# Side-chain swaps in a minibinder against a C39 family peptidase

The target is a C39 family peptidase from an unclassified Methanosarcina.

Target sequence: MASTSVTLGVPLRGQETNIFCGEASIQMISLYYGYPTPSQTYIFDYFFGPDDDPAGLNPSEMIEWAEDKWGKTGSLDTSLTNAEVVTEIDNDRPYYSIIPGHYRVCQGYLIQNGYFYIYINDPLPVGSNGTPKIELGSSQETKRIYVR

Starting minibinder: QTSEEIIRQQARQIHKEDGGVLTEEELEEILEKNAGGLPELSSQEQLEVMVKALEQIHEAAAKKKAAAAQ

In silico complex, binder last:
């Protein structure tokens, strides 16, 4: 049976601390589009002042970066269909793939033997260069942020 | 974690999500054939090996399911 495999070739980046999965994911999409891509600490400091308790970025902050720095529209999605993945990837748009407490980047998909898979750039483990992953489509995702 | 370890871990997880019909021995045979002794791979190379391993796992699972239905 014929298969379809699409990867966008998003550069893989690892998170530098346990709360920097969002910053690493921003770096990956920023590099994909060829934008100036600052350090994870710089991105963190854009949202957190010295008196703020450090935390992972929330979806509105992820969207704010896309709007402020890339002039792109961020859109939070919870419908999580496979057709949406195909649409985003076929239009050369990687997206933020969200699982509980964690950001990754979806950079492609595979249709093979009637199964739908997504190609994930995971910024874990901490201190690594990140991990390429294949997952059954939407098996782990709880939200997505499309970047258009 | 090495490229081989990542491939084995991910393939096992996907098979489990798909119903886990292969025994550990059957699954290990396929994984050793595809991932055993691999050097460190680029991200793209690692995905390609994974895709091949998944195809073989699915084929074996489908054959086993078909035999059980008879």
């Amino acid at each position: 049976m014929a298969s379809t495999s699409v990867t966008l070739g998003v550069p893989l980046r690892g998170q530098e601390t346990n709360i920097f999965c969002g910053e690493a994911s921003i770096q990956m999409i920023s590099l994909y589009y060829g934008y100036p891509t600052p350090s994870q600490t710089y991105i963190f400091d854009y949202f957190f002042g010295p008196d703020d308790d450090p935390a992972g970025l929330n979806p509105s902050e992820m969207i704010e970066w896309a709007e402020d720095k890339w002039g792109k529209t961020g859109s939070l999605d919870t419908s999580l269909t496979n057709a949406e993945v195909v649409t985003e990837i076929d239009n050369d748009r990687p997206y933020y793939s969200i699982i509980p407490g964690h950001y990754r980047v979806c950079q492609g998909y595979l249709i093979q033997n009637g199964y739908f898979y997504i190609y994930i750039n995971d910024p874990l483990p901490v201190g690594s260069n990140g991990t390429p992953k294949i997952e059954l489509g939407s098996s782990q995702e709880t939200k997505r942020i499309y970047v258009r | 974690q090495t490229s081989e370890e990542i491939i084995r871990q991910q393939a096992r997880q996907i098979h489990k999500e798909d119903g886990g019909v292969l025994t550990e021995e059957e699954l290990e045979e396929i994984l050793e054939k595809n991932a055993g002794g691999l050097p460190e791979l680029s991200s793209q190379e690692q995905l390609e090996v994974m895709v091949k391993a998944l195809e073989q796992i699915h084929e074996a699972a489908a054959k086993k399911k078909a035999a059980a239905a008879q």

All structures and binding effects described here are inferred by computation, and none has been observed in an experiment.

## L54F

Replacing Leu54, in the binder's third helix, with phenylalanine brings a large predicted loss, and the starting design remains the current lead. The leucine lies against target Tyr117 and Ile134, whereas the phenylalanine touches only Ile134. In the first helix, binder Gln10 also loses its hydrogen bonds to the backbone of target Pro132 and Ile134. The rigid ring probably fits poorly in the leucine's space and shifts the binder enough to disturb contacts elsewhere.

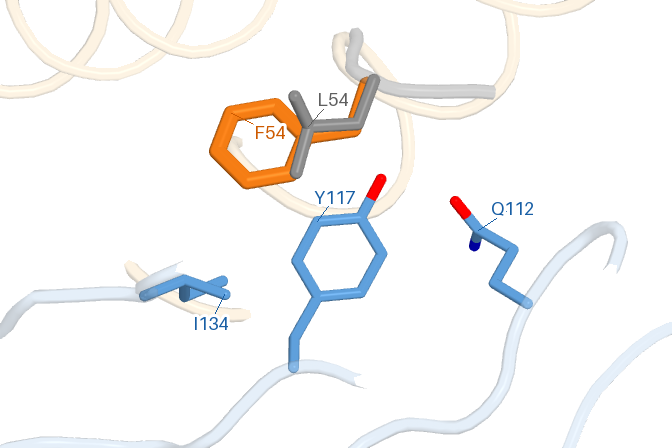
L54F beside target Gln112, Tyr117 and Ile134, with the old side chain in gray, the new one in orange and the target's residues in blue. Each close-up shows one of several predicted models, with close polar atoms joined by dashes; some don't hold up in repeat predictions, and the text doesn't count them.

## I6F

The swap of Ile6 for phenylalanine, in the binder's first helix, is strongly disfavored by the calculation. Isoleucine rests on Thr131, in a target strand. The mutant cannot be placed with confidence, so the phenylalanine has no contacts to interpret. One possibility is that the ring is too bulky for this spot.

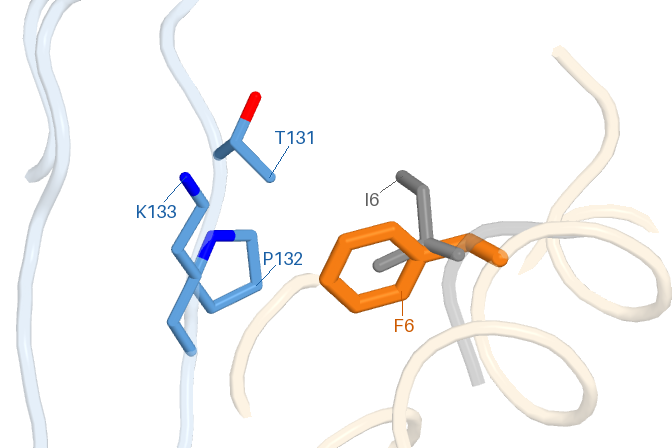
The I6F swap with target Thr131, Pro132 and Lys133.

## V51A

Trimming Val51 to alanine in the binder's third helix comes out ahead in the prediction, and this mutant becomes the current lead. Valine touches target Leu110 and Tyr119, while its backbone forms a hydrogen bond to target Gln112. Alanine keeps that bond and gives up the side-chain contacts, so the contacts alone do not explain the gain. The smaller residue may let the helix settle more comfortably against the target's strands, and alanine is also generally better suited to a helix than β-branched valine.

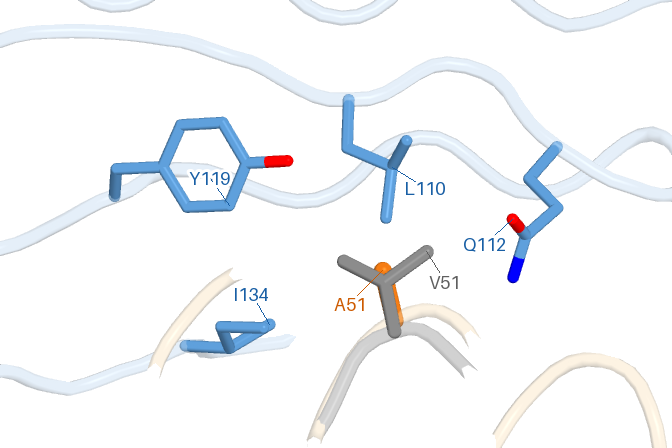
V51A shown among target Leu110, Gln112, Tyr119 and Ile134.

## L47Q

With glutamine in place of Leu47, also in the third helix, the binder falls far behind the current lead in the prediction. The leucine spans a largely nonpolar patch formed by target Tyr119, Pro132 and Ile134. No reliable binding arrangement emerges for the mutant. A likely cause is that an amide is costly to bury against such a surface unless it finds hydrogen-bonding partners.

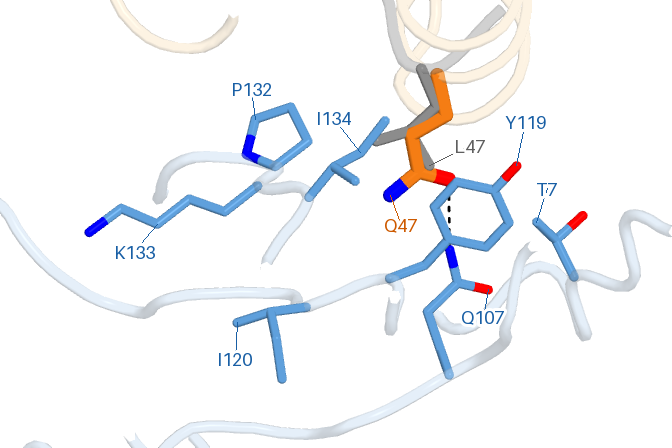
L47Q and the surrounding target residues, including Tyr119, Pro132 and Ile134.

## L47V

Valine at the same binder position gives a large predicted loss. Of the leucine's partners on the target, it retains Tyr119 but no longer reaches Pro132 or Ile134, and binder Ile14 loses touch with target Leu136. Read together with the glutamine mutant, this suggests that position 47 needs both nonpolar character and enough length to cover the patch.

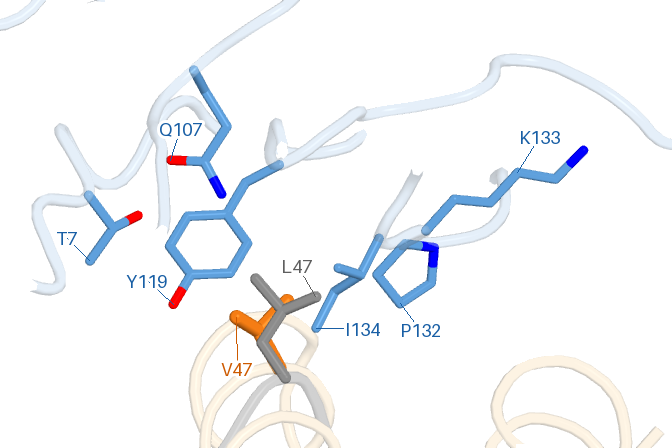
Close-up of L47V, with Tyr119, Pro132 and Ile134 among the target residues drawn.

## Q10D

The calculation heavily disfavors aspartate in place of Gln10, in the binder's first helix. Glutamine lies along target Lys133 and forms hydrogen bonds to the backbone of the flanking Pro132 and Ile134. Aspartate preserves the Lys133 contact and the bond to Ile134, but loses the bond to Pro132. Binder Gln46 and Leu47 also part from that proline.

A glutamine amide can both donate and accept hydrogen bonds, which suits the exposed backbone of a strand. Aspartate is shorter and, when charged, can only accept, which probably accounts for the loss.

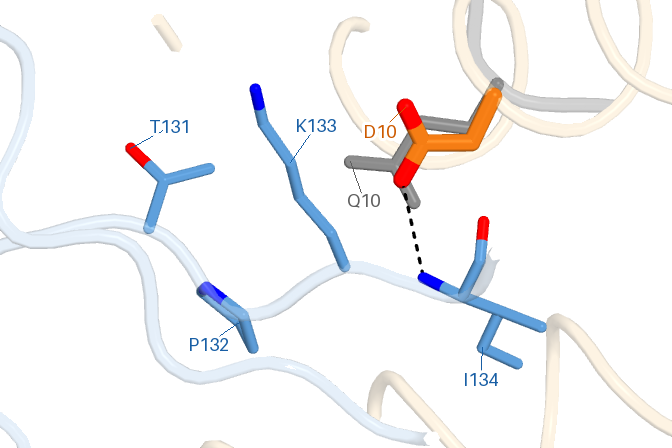
Q10D alongside the target segment from Thr131 to Ile134.

## Q10M

Swapping binder Gln10 for methionine puts the mutant far behind in the prediction. Methionine has a similar reach and still lies against target Lys133, but the hydrogen bonds to the target backbone disappear, as does the contact between binder Ile14 and target Leu136. Length alone therefore seems unable to substitute for the amide.

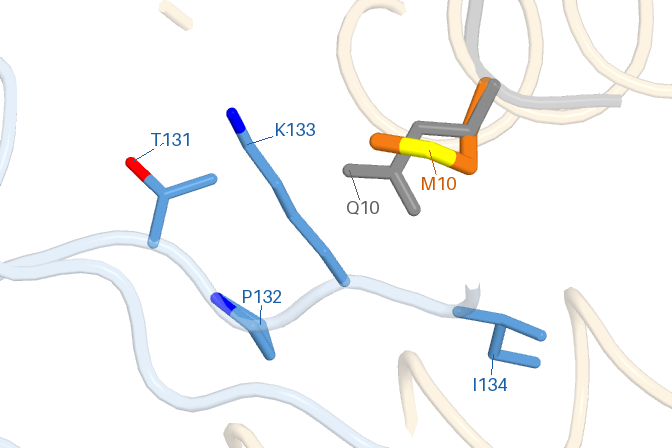
Q10M with target Thr131, Pro132, Lys133 and Ile134.

## D18L

Changing Asp18 to leucine in the binder's first helix yields a predicted gain, and the new current lead carries both V51A and D18L. Aspartate touches target Tyr115 and forms a hydrogen bond with it. Leucine gives up the bond but stays against the tyrosine and also reaches target Leu136, which binder Ile14 now ceases to touch. Elsewhere, the backbone of binder Glu55 gains a hydrogen bond to target Gln112.

An aromatic ring and a leucine offer a mostly nonpolar surface. Covering it with a hydrophobic side chain is plausibly worth more than a hydrogen bond that requires stripping water from a carboxylate.

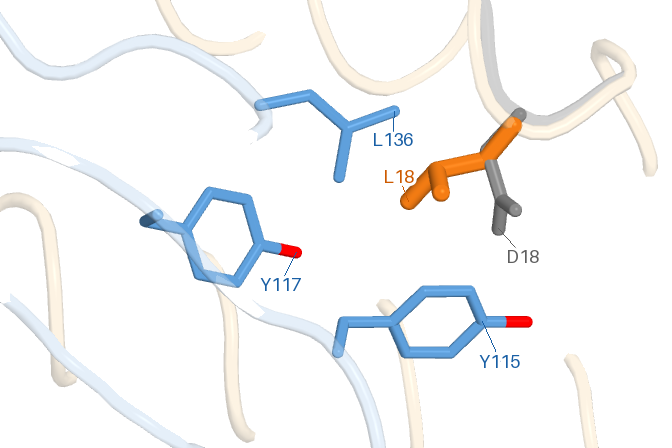
D18L next to target Tyr115, Tyr117 and Leu136.

## I6V

Shortening binder Ile6 to valine leaves the prediction essentially unchanged, and the current lead keeps isoleucine. Either side chain rests on target Thr131. Set beside the phenylalanine mutant, this suggests that a compact branched residue is sufficient here and that isoleucine's extra carbon contributes little.

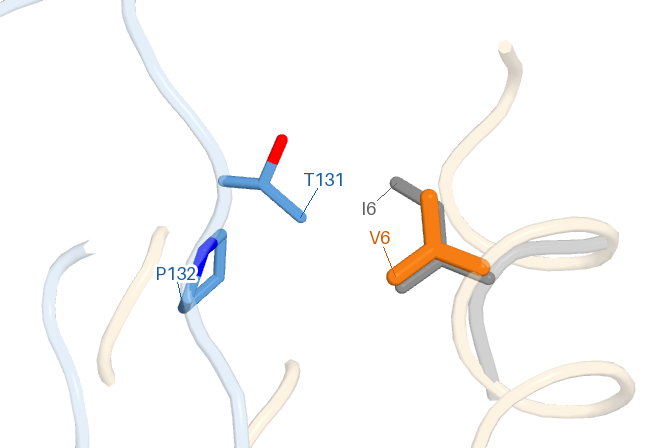
The I6V swap near target Thr131 and Pro132.

## Q13F

Phenylalanine in place of Gln13, in the binder's first helix, is neither favored nor disfavored by the calculation and is not carried forward. The glutamine has no persistent partner on the target, and the ring only grazes Gln140 in a target loop. Binder Glu17 gains a hydrogen bond to target Ser139, while the backbone bond from binder Glu55 to target Gln112 is lost. The position appears too peripheral for a large nonpolar group to bury much surface.

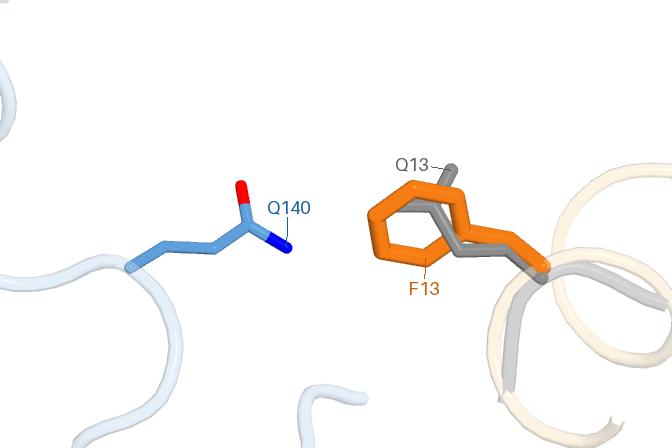
Q13F shown with target Gln140.

## Q46M

The swap of Gln46 for methionine, in the binder's third helix, is favored by the calculation and joins V51A and D18L in the current lead. Both side chains lie against target Pro132, and the only change in contacts is the loss of the backbone hydrogen bond from binder Glu55 to target Gln112. Any advantage probably lies in the chemistry of the existing contact: the proline ring is nonpolar, and methionine can cover it without burying an amide.

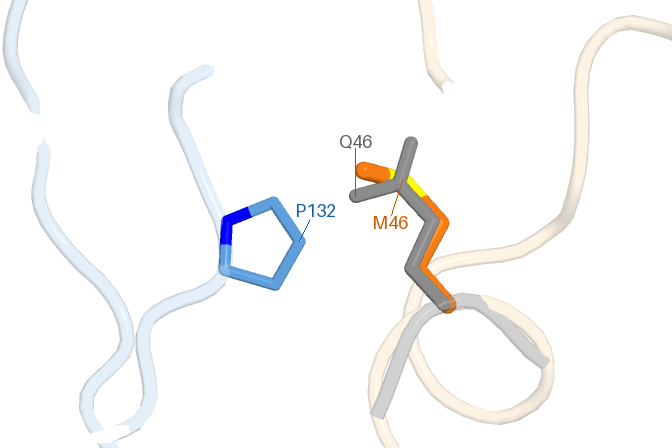
Q46M beside target Pro132.

## M46L

Exchanging the binder's new Met46 for leucine produces neither a predicted gain nor a loss, so methionine stays. Leucine maintains the contact with target Pro132. The similar performance of a branched and an unbranched side chain supports the inference that nonpolar character matters more here than exact shape.

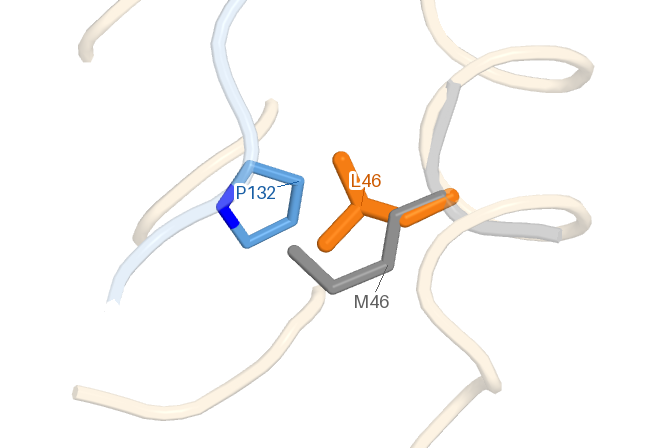
M46L beside target Pro132.

## I14L

The mutant with leucine for Ile14, in the binder's first helix, comes out level with the current lead in the prediction and is set aside. Both isomers contact target Tyr117 and Ile134. With leucine, binder Leu47 and Leu54 no longer touch Ile134, while the backbone of binder Glu55 regains its hydrogen bond to target Gln112. This hydrophobic cluster seems able to absorb a change in branching at position 14 through small rearrangements.

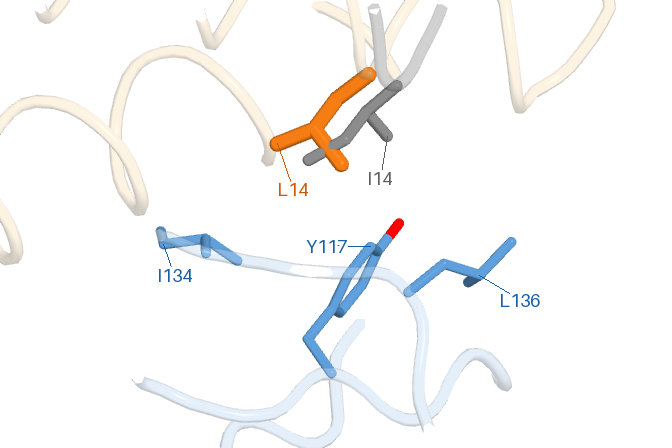
I14L with target Tyr117, Ile134 and Leu136.

## S42P

Proline in place of Ser42, in the loop leading into the binder's third helix, makes no appreciable difference to the prediction, and serine is retained. Neither residue has a lasting contact with the target, although binder Leu47 loses its contact with target Ile134 in the mutant. Proline restricts the backbone, but any stiffening of this loop brings no evident benefit.

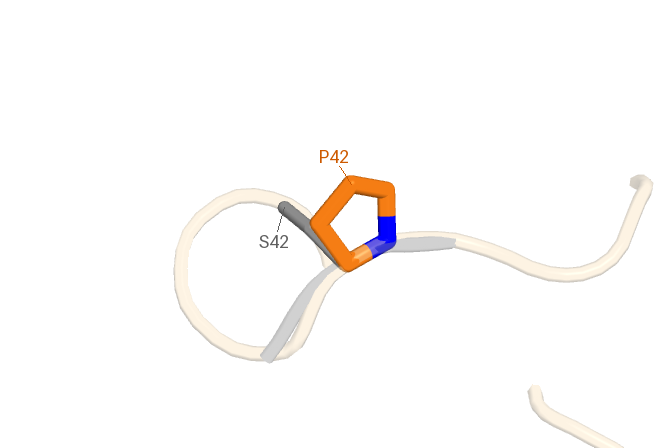
Close-up of S42P, with no target residue near enough to be drawn.

## Q10L

Leucine at binder position 10 comes out behind the current lead in the prediction. It keeps the glutamine's contact with target Lys133 but cannot form its hydrogen bonds to the backbone of target Pro132 and Ile134. A new hydrogen bond between binder Glu17 and target Gln140 apparently fails to compensate.

The loss is milder than with aspartate or methionine, though those swaps are measured against an earlier lead. All of them point to the glutamine amide as the feature that suits this stretch of target backbone.

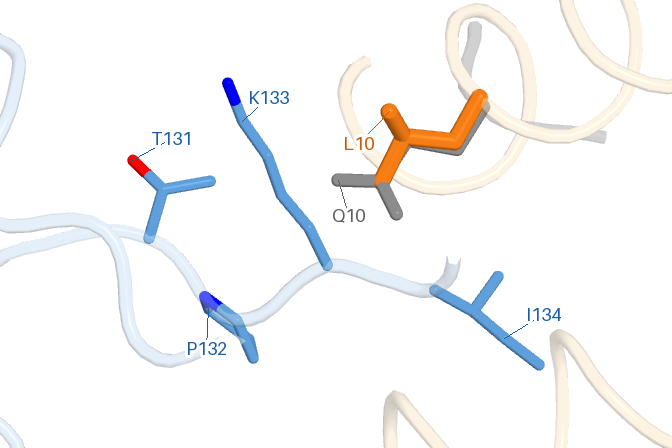
Q10L alongside target Thr131, Pro132, Lys133 and Ile134.

## H58Y

For tyrosine in place of His58, in the binder's third helix, the predicted effect is neutral, and histidine stays. In the current lead, the histidine lies against target Asn113 and Tyr115 and forms a hydrogen bond to target Tyr117. Tyrosine preserves the contacts with Asn113 and Tyr115 without that bond. Either the bond contributes little or the larger ring makes up for it, and the contacts cannot distinguish these explanations.

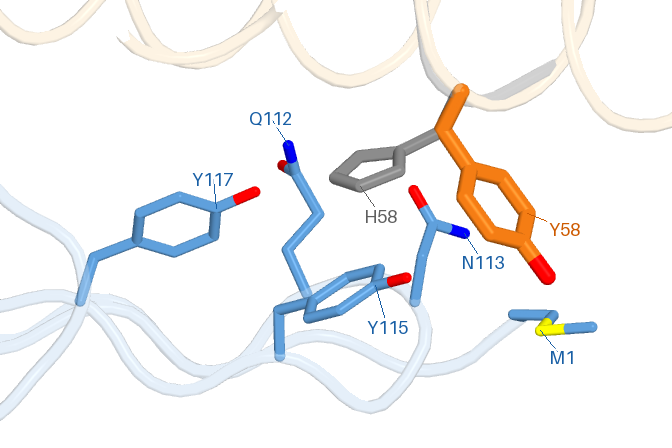
H58Y with nearby target residues, including Asn113, Tyr115 and Tyr117.

## Q44R

The calculation shows no real preference when Gln44, early in the binder's third helix, becomes arginine, so the current lead is unchanged. The glutamine touches target Thr7 and forms a hydrogen bond with it, whereas arginine finds no consistent partner. Binder Leu47 also loses contact with target Ile134. The bond to Thr7 thus appears dispensable, perhaps because water can readily take its place.

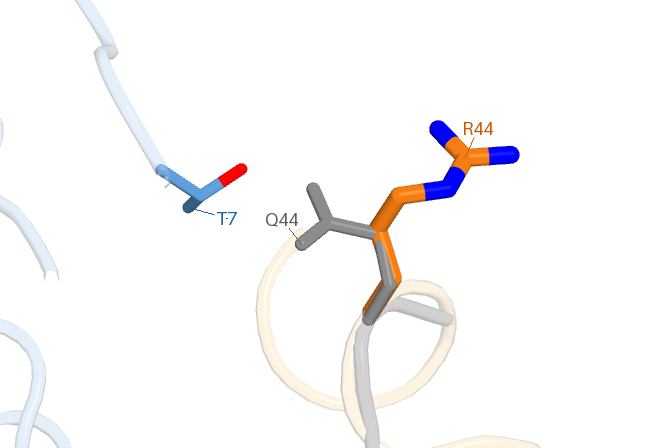
The Q44R swap near target Thr7.

## S43L

Enlarging Ser43 to leucine at the start of the binder's third helix results in a predicted loss, and the swap is not kept. Both residues touch target Pro132, but in the mutant binder Leu47 no longer does. The bulkier side chain may crowd the proline and displace a more useful contact. Serine also suits the beginning of a helix, so part of the cost could arise within the binder itself.

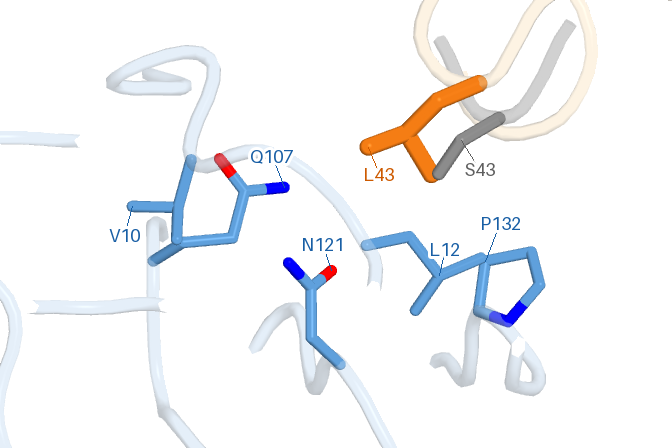
S43L among target Val10, Leu12, Gln107, Asn121 and Pro132.

## The final design

The best design overall carries D18L, Q46M and V51A. It comes out far ahead of the starting minibinder in the prediction, and its interface is modelled with confidence.

Final sequence: QTSEEIIRQQARQIHKELGGVLTEEELEEILEKNAGGLPELSSQEMLEVMAKALEQIHEAAAKKKAAAAQ

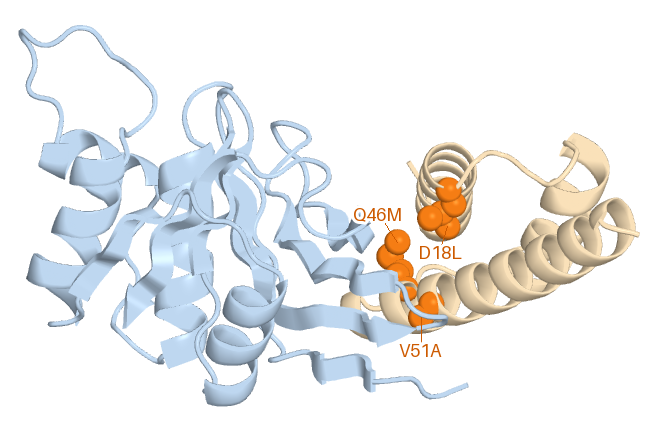
The whole final complex, with the target in pale blue, the binder in pale orange and the side chains that differ from the start as orange spheres.

## What the target wants from a binder

The predictions favor a binder whose first and third helices cover the largely nonpolar surface of the target's strands, around Tyr115, Tyr117, Tyr119, Pro132, Ile134 and Leu136. Binder Leu47 and Leu54 are central, with Ile14 and Met50 also meeting target Ile134, although Met50 is untested. The key polar residue is binder Gln10, whose amide bonds to the backbone of target Pro132 and Ile134.

Around this core, the calculation prefers hydrophobic side chains to the original polar ones at binder positions 18 and 46: leucine against target Tyr115 and Leu136, and methionine or leucine against target Pro132. It favors small residues at binder positions 43 and 51, namely serine and alanine. Isoleucine or valine serves at position 6, isoleucine or leucine at 14, and histidine or tyrosine at 58, while the swaps tried at 13, 42 and 44 matter little.

The changes to avoid, according to the predictions, are phenylalanine at binder positions 6 and 54, a polar or shorter side chain at 47, added bulk at 43, and the removal of the glutamine amide at 10.